A tryptophan sits on a helix at the centre of this site, with a phenylalanine beside it, arginines and a lysine around it, and a pair of prolines leading into a nearby strand. The surface belongs to an antibiotic biosynthesis monooxygenase from the Bacteroidota/Chlorobiota group, possibly a single domain of it, and the binder was a 122-residue nanobody. All structures and outcomes here were computed, so the effects on binding are plausible forecasts that have not been measured.

The target: MGSPLVRIVRLTLRPDAVDAFREIFEKAAPVIRSSPGCISLELWADARFPNIVTTHSRWENAEALEHYRSSPFFRQTWARTKTLFAAPPFAASHVVAG

The starting nanobody: EVQLQASGGGFVQPGGSLRLSCAASGATFGRSAMGWFRQAPGKEREFVSAIDLGEDGPHYYADSVKGRFTISRDNSKNTVYLQMNSLRAEDTATYYCAWNSDDENFQNFEYWGQGTQVTVSS

Modelled complex:
């Protein structure tokens, strides 16, 4: 049984950059969701610290995620987004194991 | 095949300085990440500093080294540096450099160099 790829990206934003990030995400989310092989995309905010956010996305396979991550759209969006960080970002890709 | 060579360690008195180098081969600078970690005997490896190797990418530092350590790069030599000033006994450790092709991930690095020993003692 082939499993979708689950991509988790966790960001620690400067407290004064939370609104700027939400604006970037609101504009980017429809484009990401329309990317070939994107199954779903959610934005999570930490329950206590609104400047700690996580994107959870699901992709048909690793190639679909890599195609999106190599796109000019991703490169431009990431370049803007990383100006908002207070700490190094974390990301990992997973297969569903259970 | 990505290979990382860390160098520049040595013995230094408290208050002294050292510059570590990490030369990378097979790694593409640009949309990637590089970091420095350290491990003292009997302790867990800990984060020291990292650099987003993209254009104008941010630099990151652990609180314990802010103001004393500076990360930098020389793309023409495919090398990242860690300038360590105002060294303290607690900076004694083996220092490792690491590289990731995924410029969103600064925690679980894919490739690791062999360490270089830094010893700060009177």

Numbering runs sequentially along each chain, with no antibody scheme. At the start, the nanobody's CDR3 laid D102, D103 and E104 against the target's arginines, with E104 also reaching the target's F74 and that tryptophan, W78. N105, F106 and Q107 followed the target from P88 to A91. CDR2 met the target's K82, R31 in CDR1 lay against its R75, and framework residues F47 and Y60 covered the proline loop. Each step mutated the working design, the best nanobody so far, and was judged against it.

The first step, E104Q in CDR3, brought a predicted gain. The glutamate had formed salt bridges with the target's R7 and R69. Glutamine hydrogen-bonded to both, kept the packing on F74 and W78 and the backbone bond to A91, and also touched V9. A neutral amide probably pays less than a charge for giving up water beside those rings. Q104 entered the working design.

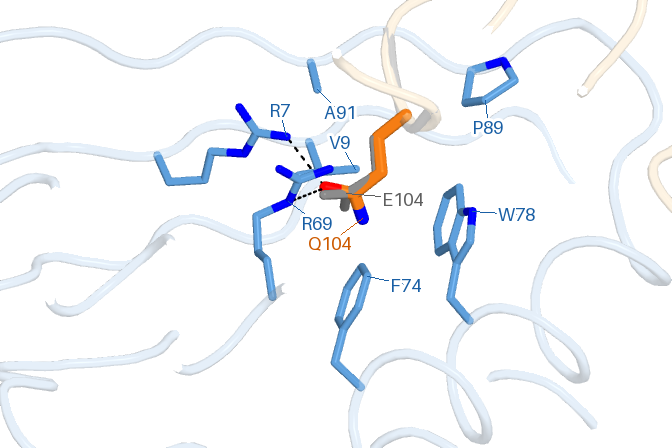
E104Q near target residues R7, R69, F74 and W78, with the old side chain gray, the new one orange and the target blue. Throughout, dashed lines are the polar contacts of just the one model drawn; the description keeps to bonds found in a majority of the models.

Q104K with F106R, both in CDR3, gave a large predicted loss. The variant could not be placed reliably on the target, so its contacts are unknown. Plausibly a lysine was unwelcome beside the target's R7 and R69, or an arginine was a poor substitute for the ring on P88 and P89.

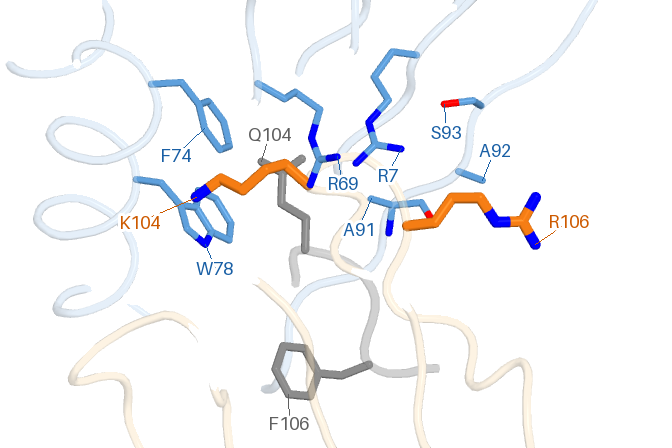
Q104K and F106R laid onto the earlier design's pose, with target residues R7, R69, F74 and W78.

Next came G54S in CDR2 and Q104M, and a predicted loss. Serine added a hydrogen bond to the target's K82, although the binder's D52 stopped packing there. Methionine kept the nonpolar contacts at 104 but could not replace the hydrogen bonds to the target's R7 and R69, the likelier cost. The working design stayed as it was.

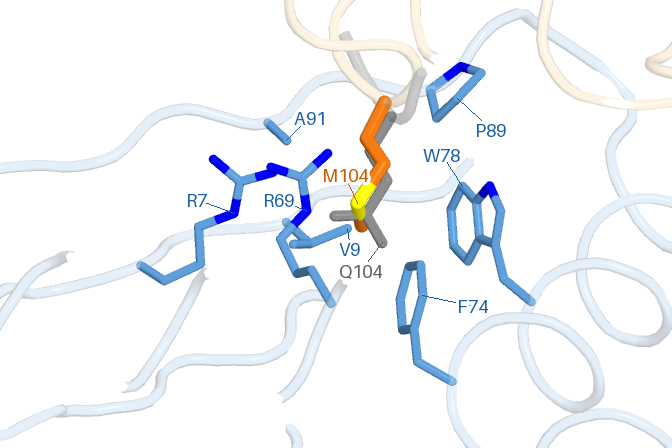
Q104M among target residues R7, V9, R69, F74 and W78.

A predicted loss also followed R31M in CDR1 with D102E in CDR3. Methionine still lay against the target's R75 and removed a close pairing of positive charges, while the longer acid kept the salt bridges to R7 and R69. These contacts do not explain the result.

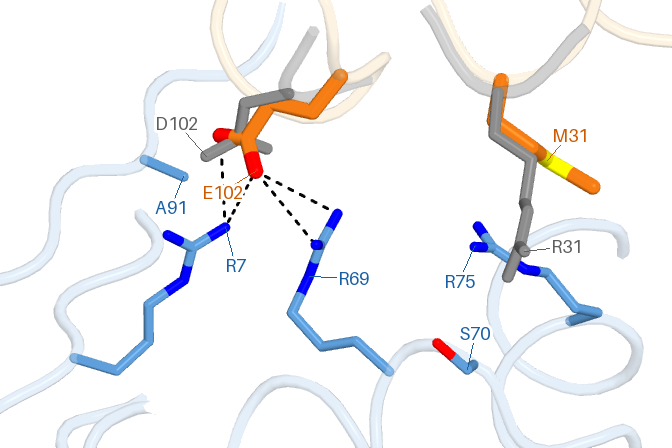
D102E and R31M with target residues R7, R69 and R75.

P58V in CDR2 and Q107R in CDR3 left predicted binding about level. Valine took over the proline's contact with the target's K82, and arginine rested on F90 as glutamine had. Elsewhere, the binder's R31 found a hydrogen bond to the target's S70, and its D56 a salt bridge to K82, without net benefit. Neither mutation was kept.

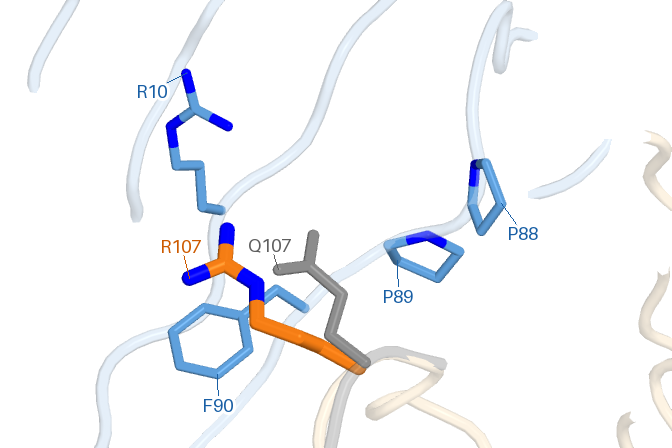
Q107R beside target residues P88, P89 and F90.

Pairing Q104W with F106Y produced a large predicted loss, and no trustworthy bound structure emerged. Tryptophan is much bulkier than the glutamine that had sat among the target's R7, R69, F74 and W78, so crowding is a reasonable guess. The added hydroxyl at 106 cannot be judged separately.

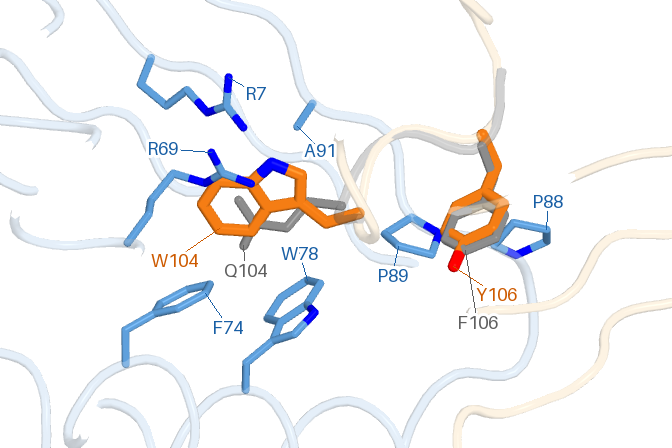
Q104W and F106Y with target residues R7, R69, W78, P88 and P89.

For R31Y with N105D in CDR3, the outcome was a predicted gain. Tyrosine lay against the target's R75 without the old charge repulsion, and aromatic rings often pair well with arginine. Aspartate stayed on the target's A91 but lost the asparagine's hydrogen bond to its backbone. Both mutations made the nanobody more negative, which may suit this basic surface, though their shares are unknown. Both were carried forward.

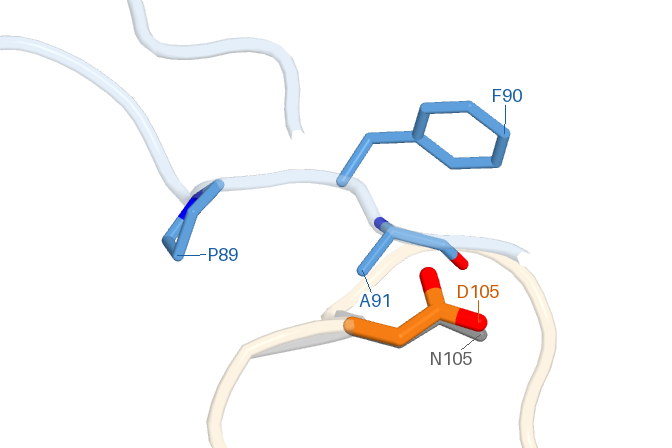
N105D beside target residues P89, F90 and A91.

G54S returned, this time with D103E in CDR3, and made little predicted difference. Serine again hydrogen-bonded to the target's K82. The binder's D103 by now bridged to both R69 and R75 on the target, and glutamate did the same, so either acid seemed to serve in this setting. The pair was set aside.

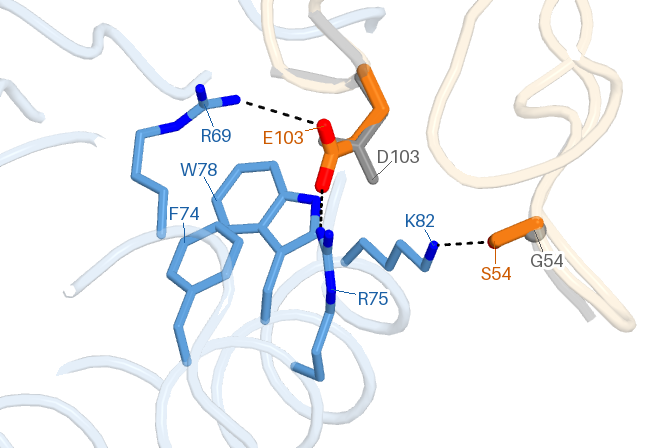
D103E and G54S with target residues R69, R75 and K82.

D52Y in CDR2 together with F106L yielded a predicted gain. Tyrosine gave up a salt bridge to the target's K82 but still packed against it. Nearby, the binder's E55 picked up salt bridges to R75 and K82, and D56 made a backbone hydrogen bond to K82. The smaller leucine preserved the packing on the target's prolines and the backbone bond to P89, while the binder's Q104 lost its backbone bond to A91. The new CDR2 contacts may explain the gain, but neither mutation was tested alone. Both joined the working design.

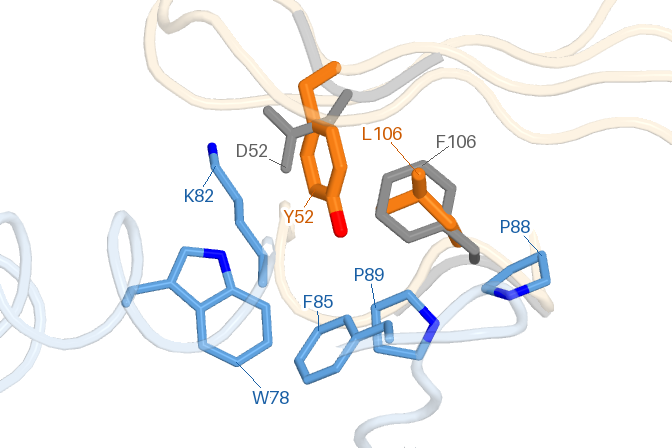
F106L and D52Y with target residues W78, K82, P88 and P89.

The step combining E55G in CDR2 and Q104L ended in a predicted loss. Glycine abandoned the salt bridges to the target's R75 and K82. Leucine packed on V9, R69, F74 and W78 without glutamine's hydrogen bonds, and the binder's D102 lost its bridge to R69. New backbone bonds to R69 from the binder's Y31 and S101 apparently did not compensate.

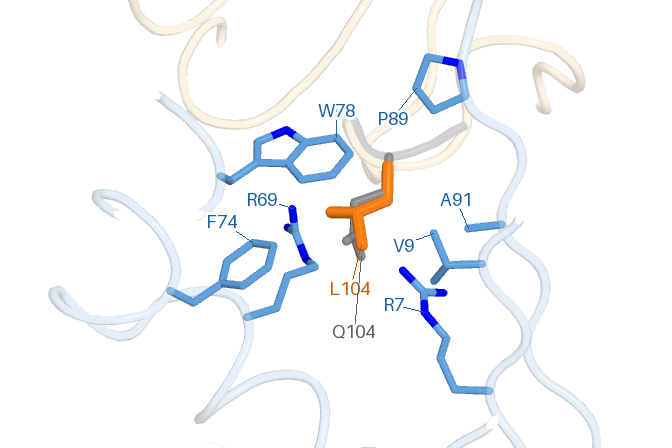
Q104L among target residues R7, V9, R69, F74 and W78.

With N108Y in CDR3, predicted binding hardly moved. Asparagine had only grazed the target's F90, and tyrosine packed against it. Extra contact at this edge of the interface seemed to be worth little, and the mutation was not kept.

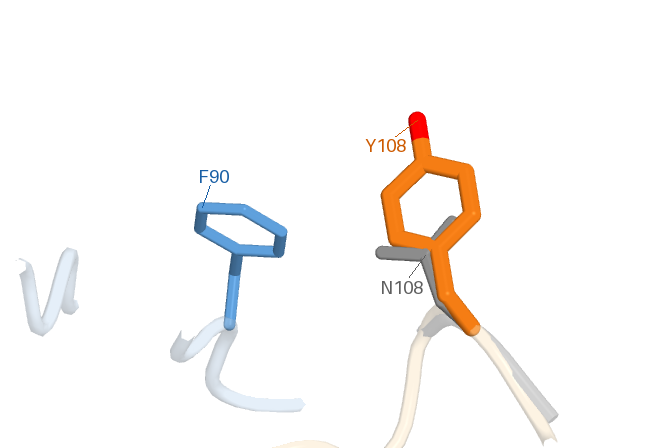
N108Y next to target residue F90.

Y52F and D103K together caused a large predicted loss. Phenylalanine touched the target's W78 and P89 as well as K82. Lysine lay on F74 and W78, but the aspartate's salt bridges to R69 and R75 and its backbone bond to W78 were gone, as was the bridge from the binder's E55 to R75. Reversing a charge beside the arginines is the more obvious suspect.

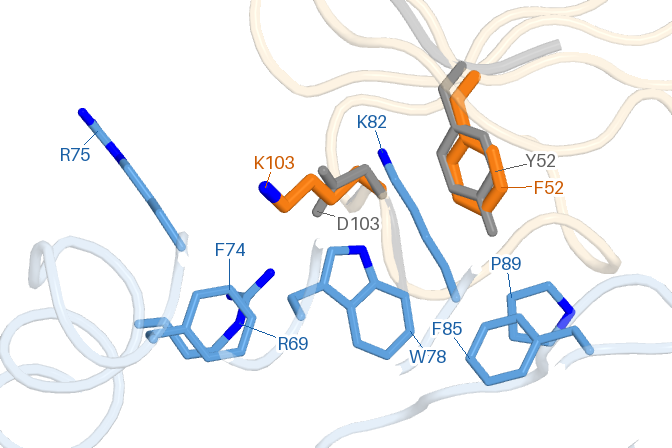
D103K and Y52F with target residues R69, R75, W78 and K82.

Another large predicted loss came from D103E with L106W. This time glutamate left the target's R69 and R75 for W78 and K82. Tryptophan kept the proline contacts and the binder's Q104 gained backbone bonds to F90 and A91, but the binder's F47 came off P88 and E55 lost its salt bridges. Since D103E had been tolerated earlier, the bulky ring may have shifted the interface, though the surrounding nanobody had also changed.

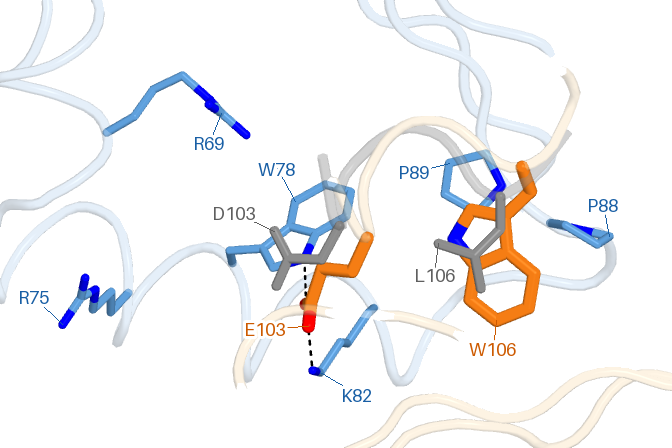
D103E and L106W with target residues R69, R75, K82, P88 and P89.

On its own, G57T in CDR2 registered a predicted loss. Threonine packed against the target's K82, which glycine had hardly reached, but the binder lost the E55 bridge to R75 and the D56 backbone bond to K82. Glycine probably allows a loop shape that positions those neighbours, and it stayed.

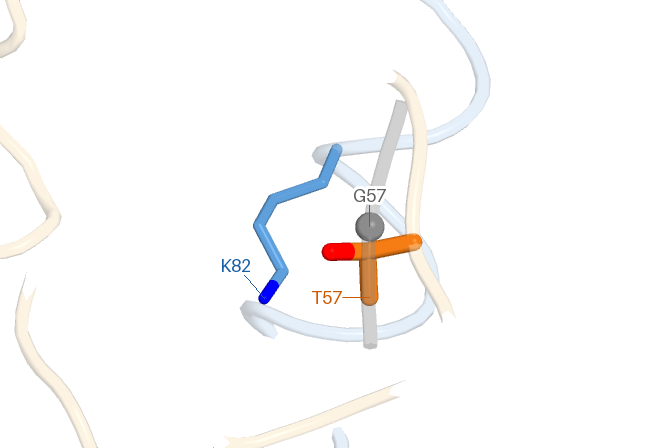
G57T beside target residue K82.

Y52E with D105L led to a large predicted loss and no dependable pose. Tyrosine had packed on the target's K82, and aspartate on F90 and A91. An acid near the lysine and a leucine near the phenylalanine both sound sensible, and without a reliable structure the cause remains open.

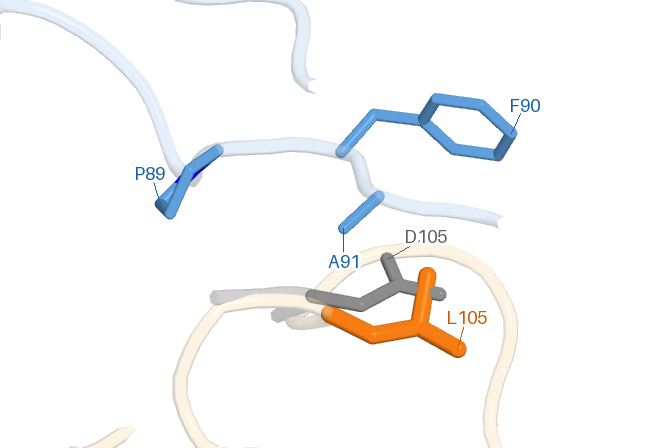
D105L with target residues P89, F90 and A91.

The prediction for Q104W with D105N was a large loss. Tryptophan spread across the target's R7, V9, Y68, R69, F74, W78 and A91, but glutamine's hydrogen bonds vanished, along with the backbone bond from the binder's D103 to W78. Asparagine regained its bond to the A91 backbone. Both variants carrying W104 fared badly, which suggests that more bulk here cannot replace polar bonds.

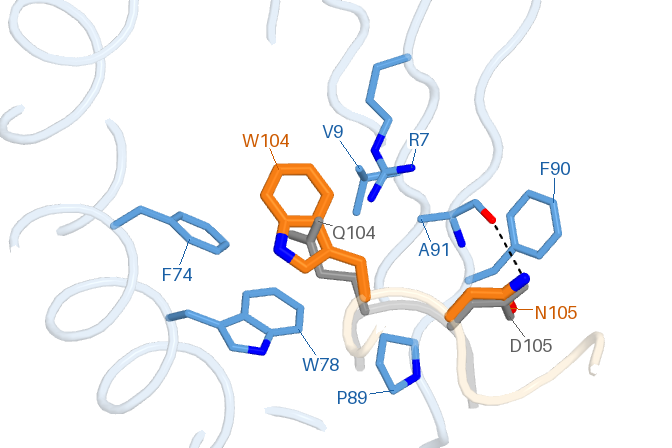
Q104W and D105N with target residues R7, F74, W78, F90 and A91.

Y31E plus D102W likewise resulted in a large predicted loss. Glutamate formed a salt bridge to the target's R75, while the binder's E55 lost its own and D56 lost its bond to K82. Tryptophan merely rested on R69, where aspartate had bridged to both R7 and R69. Removing that acid probably cost more than the new one returned.

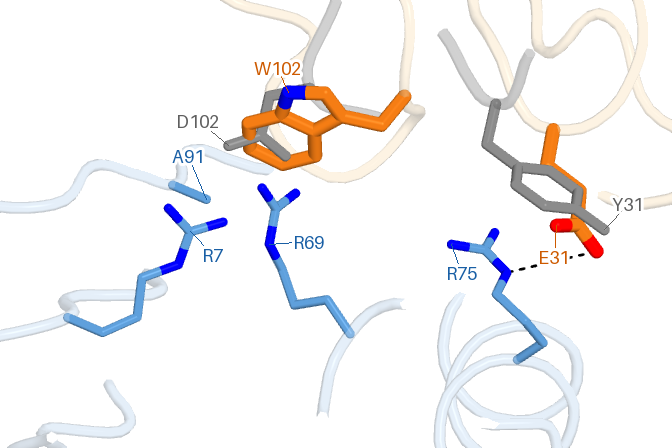
D102W and Y31E with target residues R7, R69 and R75.

Q104F, made alone, showed a predicted loss. The ring packed on the target's R7, V9, R69, F74 and W78, and new backbone bonds formed to F90 and R69. However, glutamine's hydrogen bonds disappeared, the binder's D102 lost its bridge to R69, and its L106 came off P88. This was the cleanest sign that the position favors a polar tip over added packing. Q104 stayed.

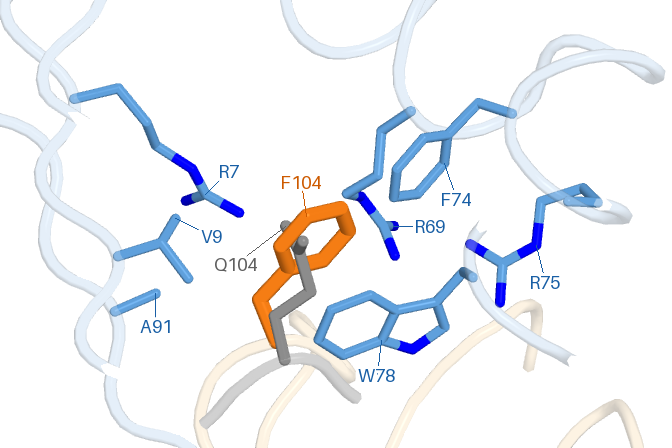
Q104F among target residues R7, V9, R69, F74 and W78.

The best design overall carried R31Y, D52Y, E104Q, N105D and F106L. It showed a large predicted gain over the starting nanobody, with a confidently modelled interface.

Its sequence: EVQLQASGGGFVQPGGSLRLSCAASGATFGYSAMGWFRQAPGKEREFVSAIYLGEDGPHYYADSVKGRFTISRDNSKNTVYLQMNSLRAEDTATYYCAWNSDDQDLQNFEYWGQGTQVTVSS

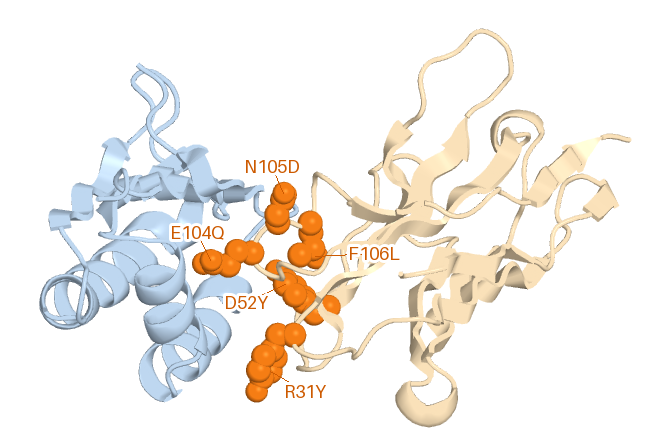
The final complex, with the target pale blue, the nanobody pale orange and the side chains that differ from the start as orange spheres.

What the predictions favor against this target is a binder that answers its positive charges while fitting closely around W78. Position 104 has the firmest evidence: glutamine, neutral yet able to hydrogen-bond to the target's R7 and R69 while lying on F74 and W78, outdid both glutamate and phenylalanine in direct comparisons. Beside it, the predictions favor aspartates at 102 and 103, facing the target's R7, R69 and R75.

In CDR2, the favored arrangement has Y52 against the target's K82, an acid at 55 bridging R75 and K82, and glycine at 57. The binder's Y31 covers the target's R75, its D105 lies on F90 and A91, and its L106 joins F47, Y60 and Q107 on the prolines. The choices at 31, 52, 105 and 106 came in pairs, so their individual value is less certain.

The predictions argue against positive charges at 103 and 104, nonpolar or bulky side chains at 104, and, more tentatively, tryptophan at 102 or 106. Added packing was repeatedly a poor trade when it came at the expense of polar bonds to the target's arginines.